Engineer: The target is arsenate reductase from Embleya: MEVWLNPACSKCRAAVDLLDAEGASYTVRRYLEEPPSGAGIEAVLGRLGLEPWDFTRLGEAVAAELGIADWGREAGDRARWVAALAAHPVLIQRPIITADDGHAVVGRSPEAVRSVLG

The starting nanobody, numbered sequentially along its chain, is: QVQLVESGGGSVQAGGSLRLSCAASGSTSGIRFMGWYRQAPGKQRELVAAILSNGDTNYADFVKGRFTISRDNAKNTVYLQMNSLKPEDTAVYYCKAIVLEDRRLALYEAYWGQGTQVTVSS

Modelled complex:
Amino acid sequence: MEVWLNPACSKCRAAVDLLDAEGASYTVRRYLEEPPSGAGIEAVLGRLGLEPWDFTRLGEAVAAELGIADWGREAGDRARWVAALAAHPVLIQRPIITADDGHAVVGRSPEAVRSVLG
Amino acid sequence: QVQLVESGGGSVQAGGSLRLSCAASGSTSGIRFMGWYRQAPGKQRELVAAILSNGDTNYADFVKGRFTISRDNAKNTVYLQMNSLKPEDTAVYYCKAIVLEDRRLALYEAYWGQGTQVTVSS
């Protein structure tokens, strides 16, 4: 089980607290310090079952600078979104939890975090 | 809400085959993961096989080569083809689904079936 988190994020702390209370074993990736590649982003999107625009933090200043909210959201647009997330990892929604069974979730609710516990 | 119904369990002699089915109904458009777990008496529930929405599969080491997971997207049904069955495969087999309930909130929820008994006699 791997957790992509920002330690300053309250949802990340809540998710880790729940995992710790349940006795789960996990590794932490501080993805702002160790940014994922475009291939790494594509891999995690496949496990999440999301498109890149589904986990982009549109409220970030860089999102406004890019105008990314107005970009196309069709299959041909995926590569542009993934490139933006790789270049600007602050845009990536967190935490991301990859379960041992291979699924991943955005762990922003207790239900999502509990789903990774077998 | 999603409901999962397992079928295809039963009794078979060692070396035999069974095909399990898990039919999902309800708000099925949000399903992102379906998988099979098993639990023998006095043991922890363990992963058997899983399939992601992108078609990638994951198998437990003990199952490698004997079982195959597949999906019929039109029917929202996953199958577990179980070949070369052994007495140690005797368990209740459960279907699990992970459902994305709300994309904007990234709201995920797990659903479990009631289970189907598989008994393999020597």

Analyst: All structures and binding outcomes here are computed predictions, not measurements.

Engineer: The first design combines p.Leu52Thr and p.Leu107Arg. Binder Leu52, in CDR2, rests against target Arg47 and His103, while CDR3's Leu107 grazes target Ser109. Does the binder attach better?

Analyst: No, it is predicted to attach far less well. Thr52 only brushes target Gly46 and Gly102, and Arg107 gains nothing. Lost leucine packing is a likely cause, though the mutations aren't separated.

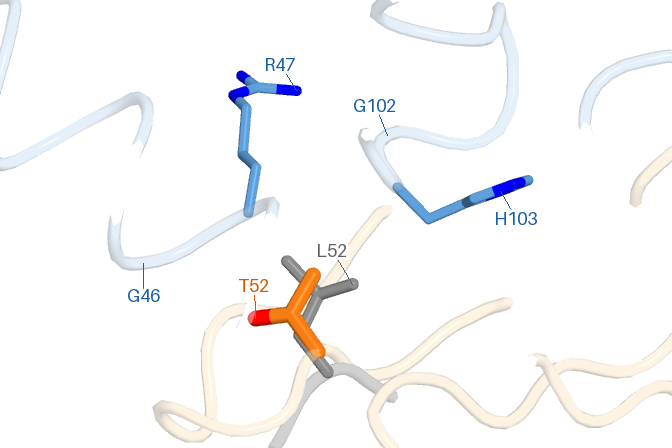
Binder p.Leu52Thr near target Arg47 and His103, with the old side chain gray, the new one orange and target residues blue. Here and below, any dashes link polar atoms that lie close in one sampled model; the text follows the consensus of the predictions, so the two can differ.

Engineer: In CDR1, Arg32 lies against target Gly49 and hydrogen-bonds to its backbone. Is p.Arg32His bad news for binding?

Analyst: Yes, the prediction is very bad news. The variant has no reliable placement on the target. Histidine may be too short to replace arginine's hydrogen bond.

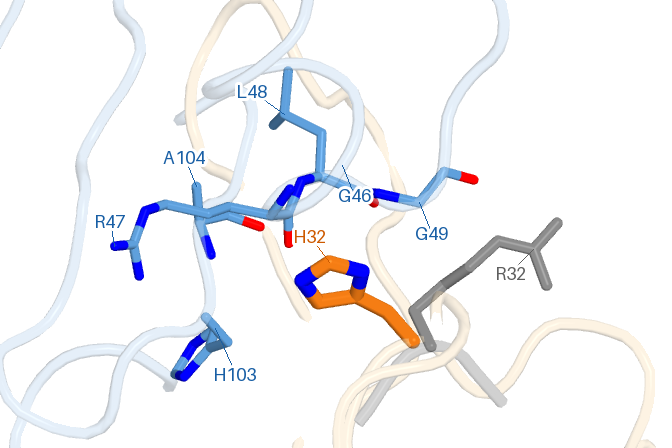
Binder p.Arg32His, overlaid on the earlier pose, near target Leu48 and Gly49.

Engineer: Take p.Ala50Asp, p.Lys96Ile, p.Tyr108Trp and p.Ala110Asn together. Binder Ala50 grazes target Asp101, while Lys96 salt-bridges it and hydrogen-bonds to target Ser115, which binder Ala110 touches. Binder Tyr108 contacts target Leu48, Val105 and Ala112. Is binding increased, decreased or unchanged?

Analyst: Sharply decreased in the prediction, with no dependable pose. Removing a positive partner for target Asp101 while adding an acid nearby could be costly, but no single mutation can be blamed.

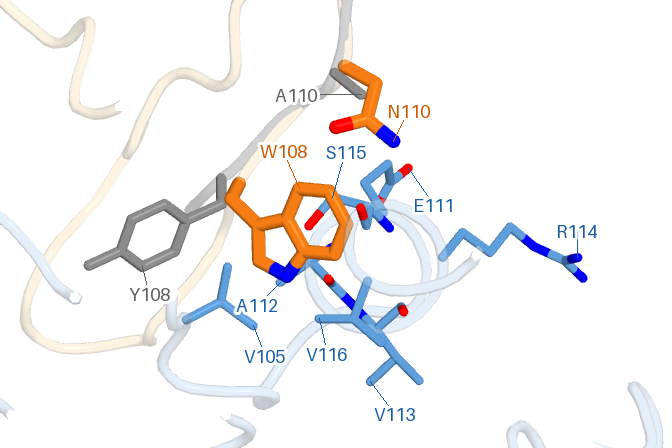
Binder p.Tyr108Trp and p.Ala110Asn, overlaid on the earlier pose, near target Val105, Ala112 and Ser115.

Engineer: What do p.Arg32Phe, p.Phe33Leu, p.Asn58Asp and p.Tyr108Ile do to affinity? Binder Arg32, Asn58 and Tyr108 hydrogen-bond to the target backbone at Gly49, Asp101 and Leu48 respectively, and Phe33 covers target Asp101 and His103.

Analyst: They greatly reduce predicted affinity, leaving the pose uncertain. Giving up several hydrogen-bond donors at once may contribute.

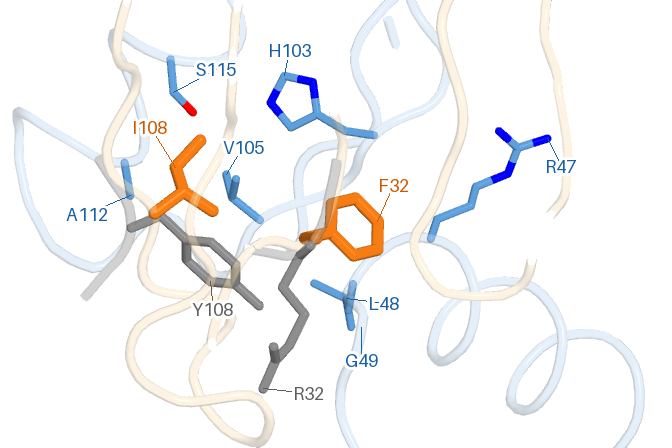
Binder p.Tyr108Ile and p.Arg32Phe, overlaid on the earlier pose, near target Leu48, Gly49 and Val105.

Engineer: In CDR3, Ile98 touches target His103, and Tyr108's hydroxyl bonds to target Leu48. With p.Ile98Met and p.Tyr108Phe, is binding stronger or weaker?

Analyst: Much weaker, as modelled, so the start remains the working design. Without a trustworthy pose, the cause could be the missing hydroxyl, the longer methionine or both.

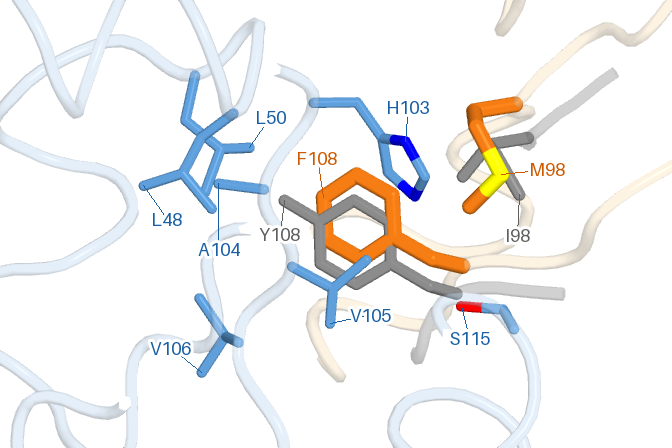
Binder p.Tyr108Phe and p.Ile98Met near target Leu48, His103 and Val105.

Engineer: Besides making that bond, binder Tyr108 rests on target Val105 and Ala112. Does p.Tyr108Trp alone make the binder attach better?

Analyst: Yes, it is predicted to attach better, and this becomes the working design. Trp108 trades the hydroxyl bond for packing against target Leu48, keeping the other packing and a backbone-to-backbone bond with Ala112. A large aromatic ring seems to suit this hydrophobic patch. Elsewhere, binder Ala106 shifts from target Val106 to Arg108 and Ser109, and binder Lys96 loses its bond to target Ser115.

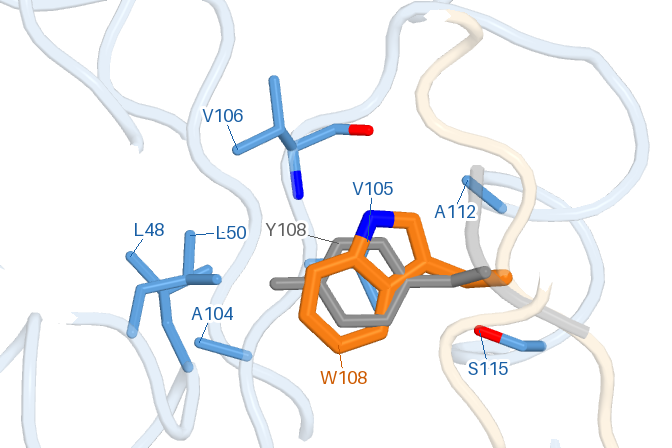
Binder p.Tyr108Trp near target Leu48, Val105 and Ala112.

Engineer: CDR2's Asp56 has no lasting target contact, while CDR3's Glu109 sits against target Glu111. Are p.Asp56Met and p.Glu109Tyr bad news?

Analyst: No, they are good news for predicted binding, and both join the working design. Tyr109 still touches target Glu111, and Met56 makes no consistent contact here. Relieving repulsion between two acids is the likeliest explanation, although neither mutation is isolated.

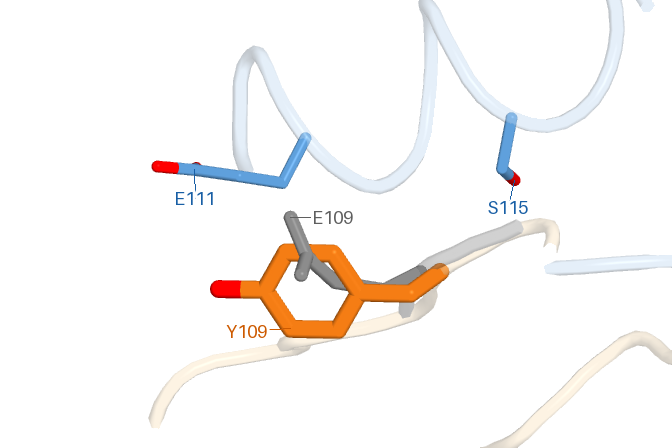
Binder p.Glu109Tyr near target Glu111 and Ser115.

Engineer: CDR2's Asn54 lies against target Gly46. How would you classify the effect of p.Asn54Asp on binding?

Analyst: Decreased, by the prediction. The aspartate still touches Gly46, so the contacts don't explain the loss. A negative charge may sit poorly near backbone oxygens.

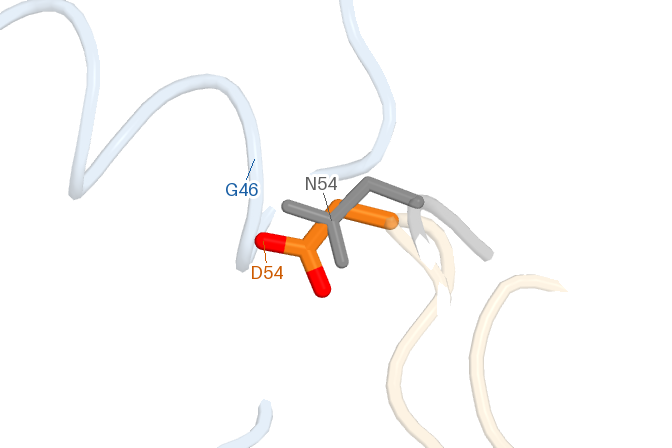
Binder p.Asn54Asp beside target Gly46.

Engineer: Next come p.Phe33Leu, p.Ala106Pro, p.Trp108His and p.Tyr109Glu. Phe33 meets target Asp101 and His103, Ala106 meets target Arg108 and Ser109, Trp108 covers the hydrophobic patch, and Tyr109 touches target Glu111. What happens to affinity?

Analyst: Computed affinity falls steeply, and no clear pose emerges. Lost aromatic surface, restored repulsion and proline's constraint on the backbone could each contribute.

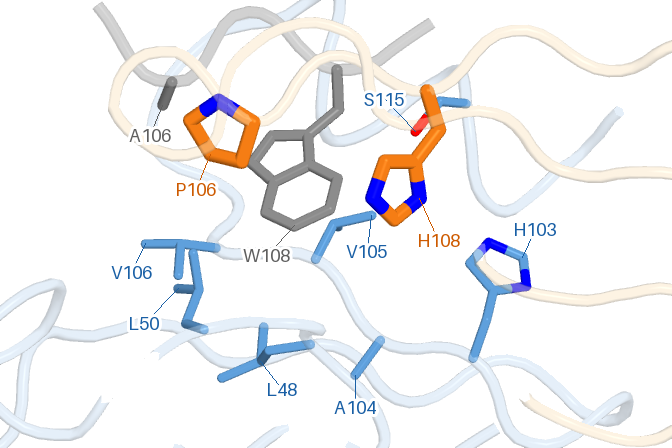
Binder p.Trp108His and p.Ala106Pro near target Leu48, Val105 and Val106.

Engineer: On its own, p.Trp108Ile replaces the ring covering target Leu48, Val105 and Ala112. Stronger or weaker?

Analyst: Predicted binding is far weaker, with no reliable pose. Hydrophobicity alone appears insufficient, since a short, branched side chain probably cannot span this patch.

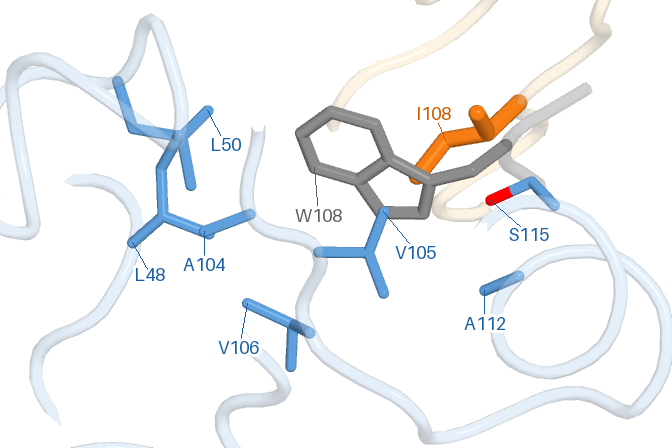
Binder p.Trp108Ile near target Leu48, Val105 and Ala112.

Engineer: Back at binder Asn54, against target Gly46, does p.Asn54His improve attachment?

Analyst: No, it is modelled as about the same, so asparagine stays. His54 keeps the contact and adds a hydrogen bond to the Gly46 backbone. That bond may merely replace one with water.

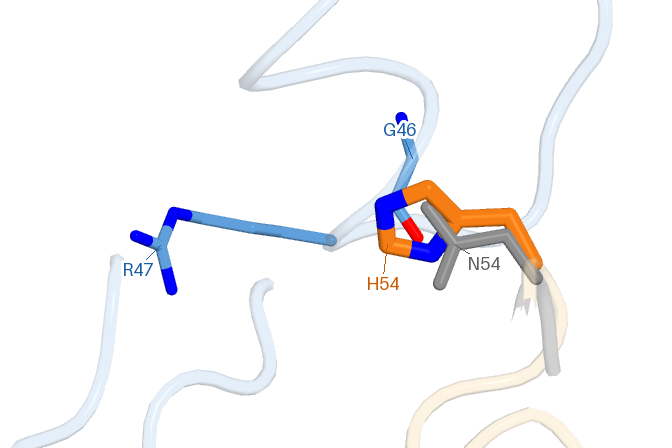
Binder p.Asn54His near target Gly46 and Arg47.

Engineer: CDR3's Leu105 only skims target Ser109. Is p.Leu105Ser bad news?

Analyst: Yes, very bad news for expected binding. Ser105 has no stable target contact, and binder Ala106 loses its packing against target Arg108. Leucine may help shape the loop, since its direct contact hardly explains so large a loss.

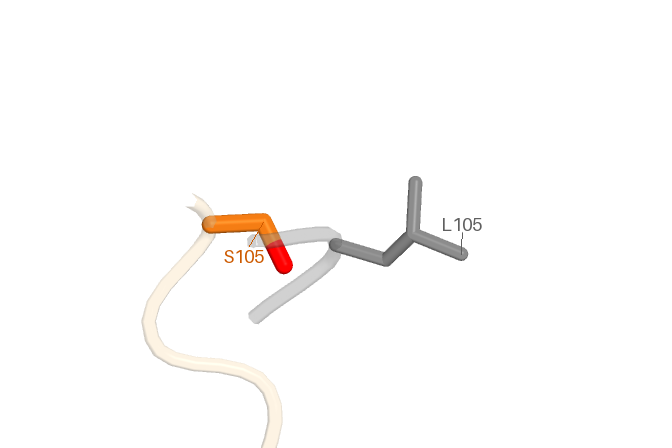
Binder p.Leu105Ser, with no target residue near enough to draw.

Engineer: Consider p.Ser53Thr, p.Lys96Tyr, p.Arg103His and p.Ala110Ile. Ser53 brushes target Gly46 and Gly49, Lys96 and Arg103 salt-bridge target Asp101 and Asp54 respectively, and Ala110 touches target Ser115. Is binding increased, decreased or unchanged?

Analyst: Greatly decreased in the prediction, with the placement unresolved. Removing both salt-bridging residues is a plausible cause, but so is crowding from the bulkier replacements.

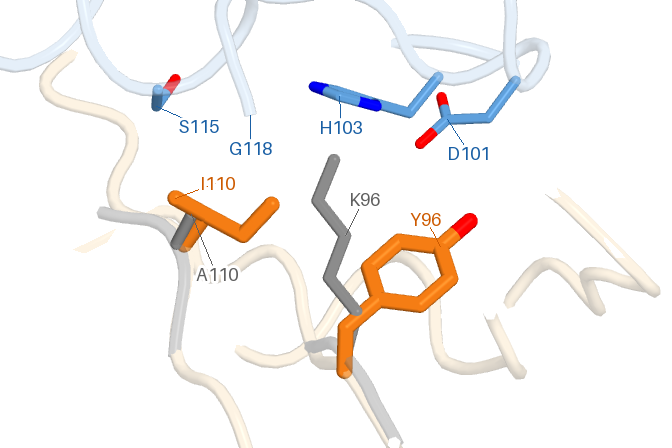
Binder p.Lys96Tyr and p.Ala110Ile, overlaid on the earlier pose, near target Asp101 and Ser115.

Engineer: Within CDR3, Ile98 touches target His103, Arg103 pairs with target Asp54, Ala106 meets target Arg108 and Ser109, and Leu107 now rests on target Glu111. What do p.Ile98Val, p.Arg103Val, p.Ala106Leu and p.Leu107Glu do to affinity?

Analyst: They raise predicted affinity, and all four enter the working design. Val98 touches target His103 and Ser115. Val103 still contacts target Asp54, without the salt bridge or hydrogen bond. Leu106 settles against target Leu50 and Val106, while Glu107 has no lasting contact. In the binder's framework, Tyr37 shifts its packing from target Asp101 to Gly118, whose backbone also bonds to binder Arg45. The new hydrophobic packing may outweigh the lost salt bridge, but the credit belongs to the set.

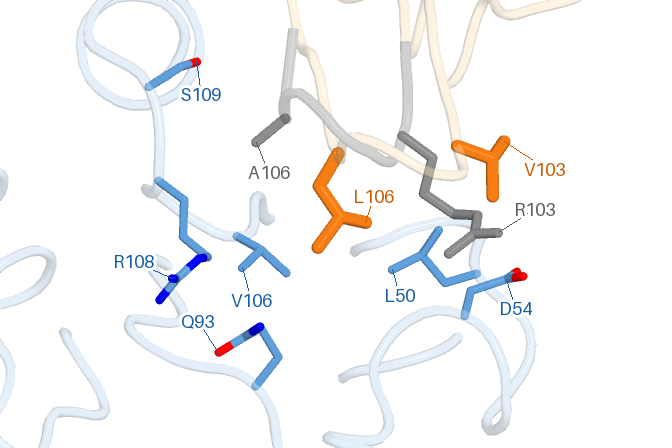
Binder p.Ala106Leu and p.Arg103Val near target Leu50, Asp54 and Val106.

Engineer: CDR2's Ala50 scarcely reaches target Asp101. Is binding stronger or weaker with p.Ala50Tyr?

Analyst: Much weaker, as computed. Tyr50 presses against target Asp101 and Gly102, but binder Leu52 loses its Gly102 contact, and binder Asn58 loses its bonds to the target backbone at Asp100 and Asp101. The ring probably crowds out its neighbours.

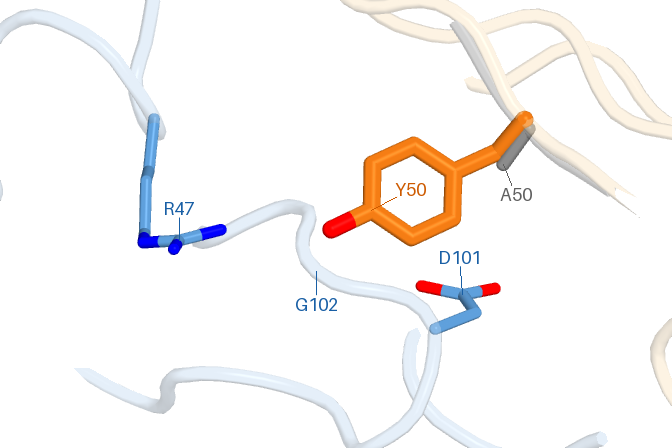
Binder p.Ala50Tyr near target Asp101 and Gly102.

Engineer: Binder Trp108 still covers target Leu48, Val105 and Ala112. Does the reversion p.Trp108Tyr improve attachment?

Analyst: No, predicted attachment is about as before, so tryptophan stays. Tyrosine regains its bond to the target Leu48 backbone and keeps the other contacts. Tryptophan's earlier advantage apparently depends on the surrounding sequence.

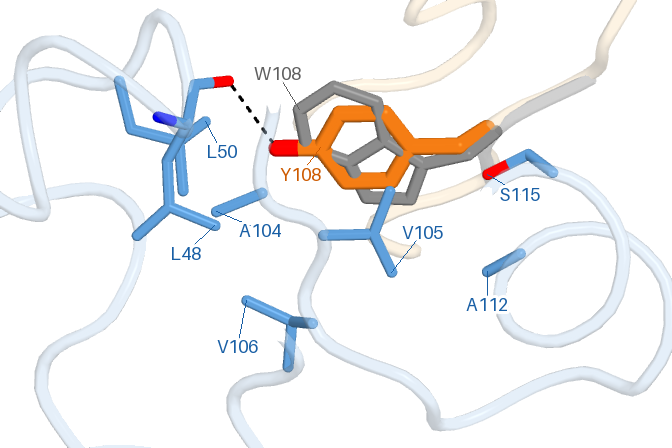
Binder p.Trp108Tyr near target Leu48, Val105 and Ala112.

Engineer: Which design is best overall?

Analyst: The working design carrying p.Asp56Met, p.Ile98Val, p.Arg103Val, p.Ala106Leu, p.Leu107Glu, p.Tyr108Trp and p.Glu109Tyr. It is predicted to bind far better than the start, through a confidently modelled interface in which Met56 now touches target Arg47.

Its sequence is: QVQLVESGGGSVQAGGSLRLSCAASGSTSGIRFMGWYRQAPGKQRELVAAILSNGMTNYADFVKGRFTISRDNAKNTVYLQMNSLKPEDTAVYYCKAVVLEDVRLLEWYAYWGQGTQVTVSS

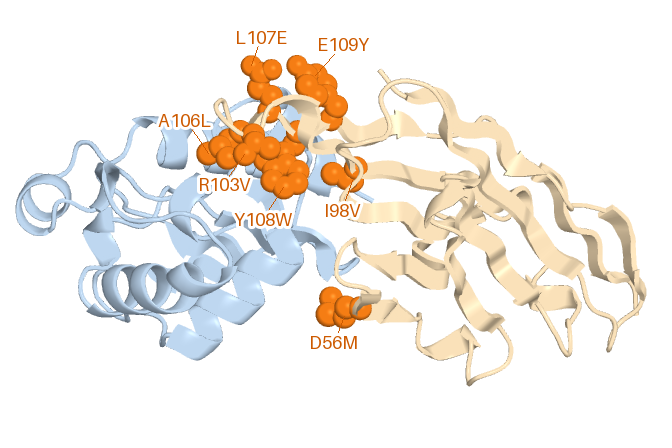
The final complex, with the target pale blue, the binder pale orange and side chains that differ from the start as orange spheres.

Engineer: What does this target want from a binder?

Analyst: The predictions favor tryptophan or tyrosine at binder position 108, over target Leu48, Val105 and Ala112. They also favor Arg32 reaching target Gly49, Leu105 in CDR3, and a small residue at 50 that lets binder Asn58 reach the target backbone.

With less certainty, because these positions change only in groups, they favor Leu106 against target Leu50 and Val106, uncharged Tyr109 beside target Glu111, Lys96 paired with target Asp101, and Phe33, Leu52 and Val98 around target His103.

On the binder, they disfavor isoleucine at 108, histidine at 32, serine at 105, aspartate at 54 and a bulky ring at 50, whose new contacts come at the expense of existing hydrogen bonds.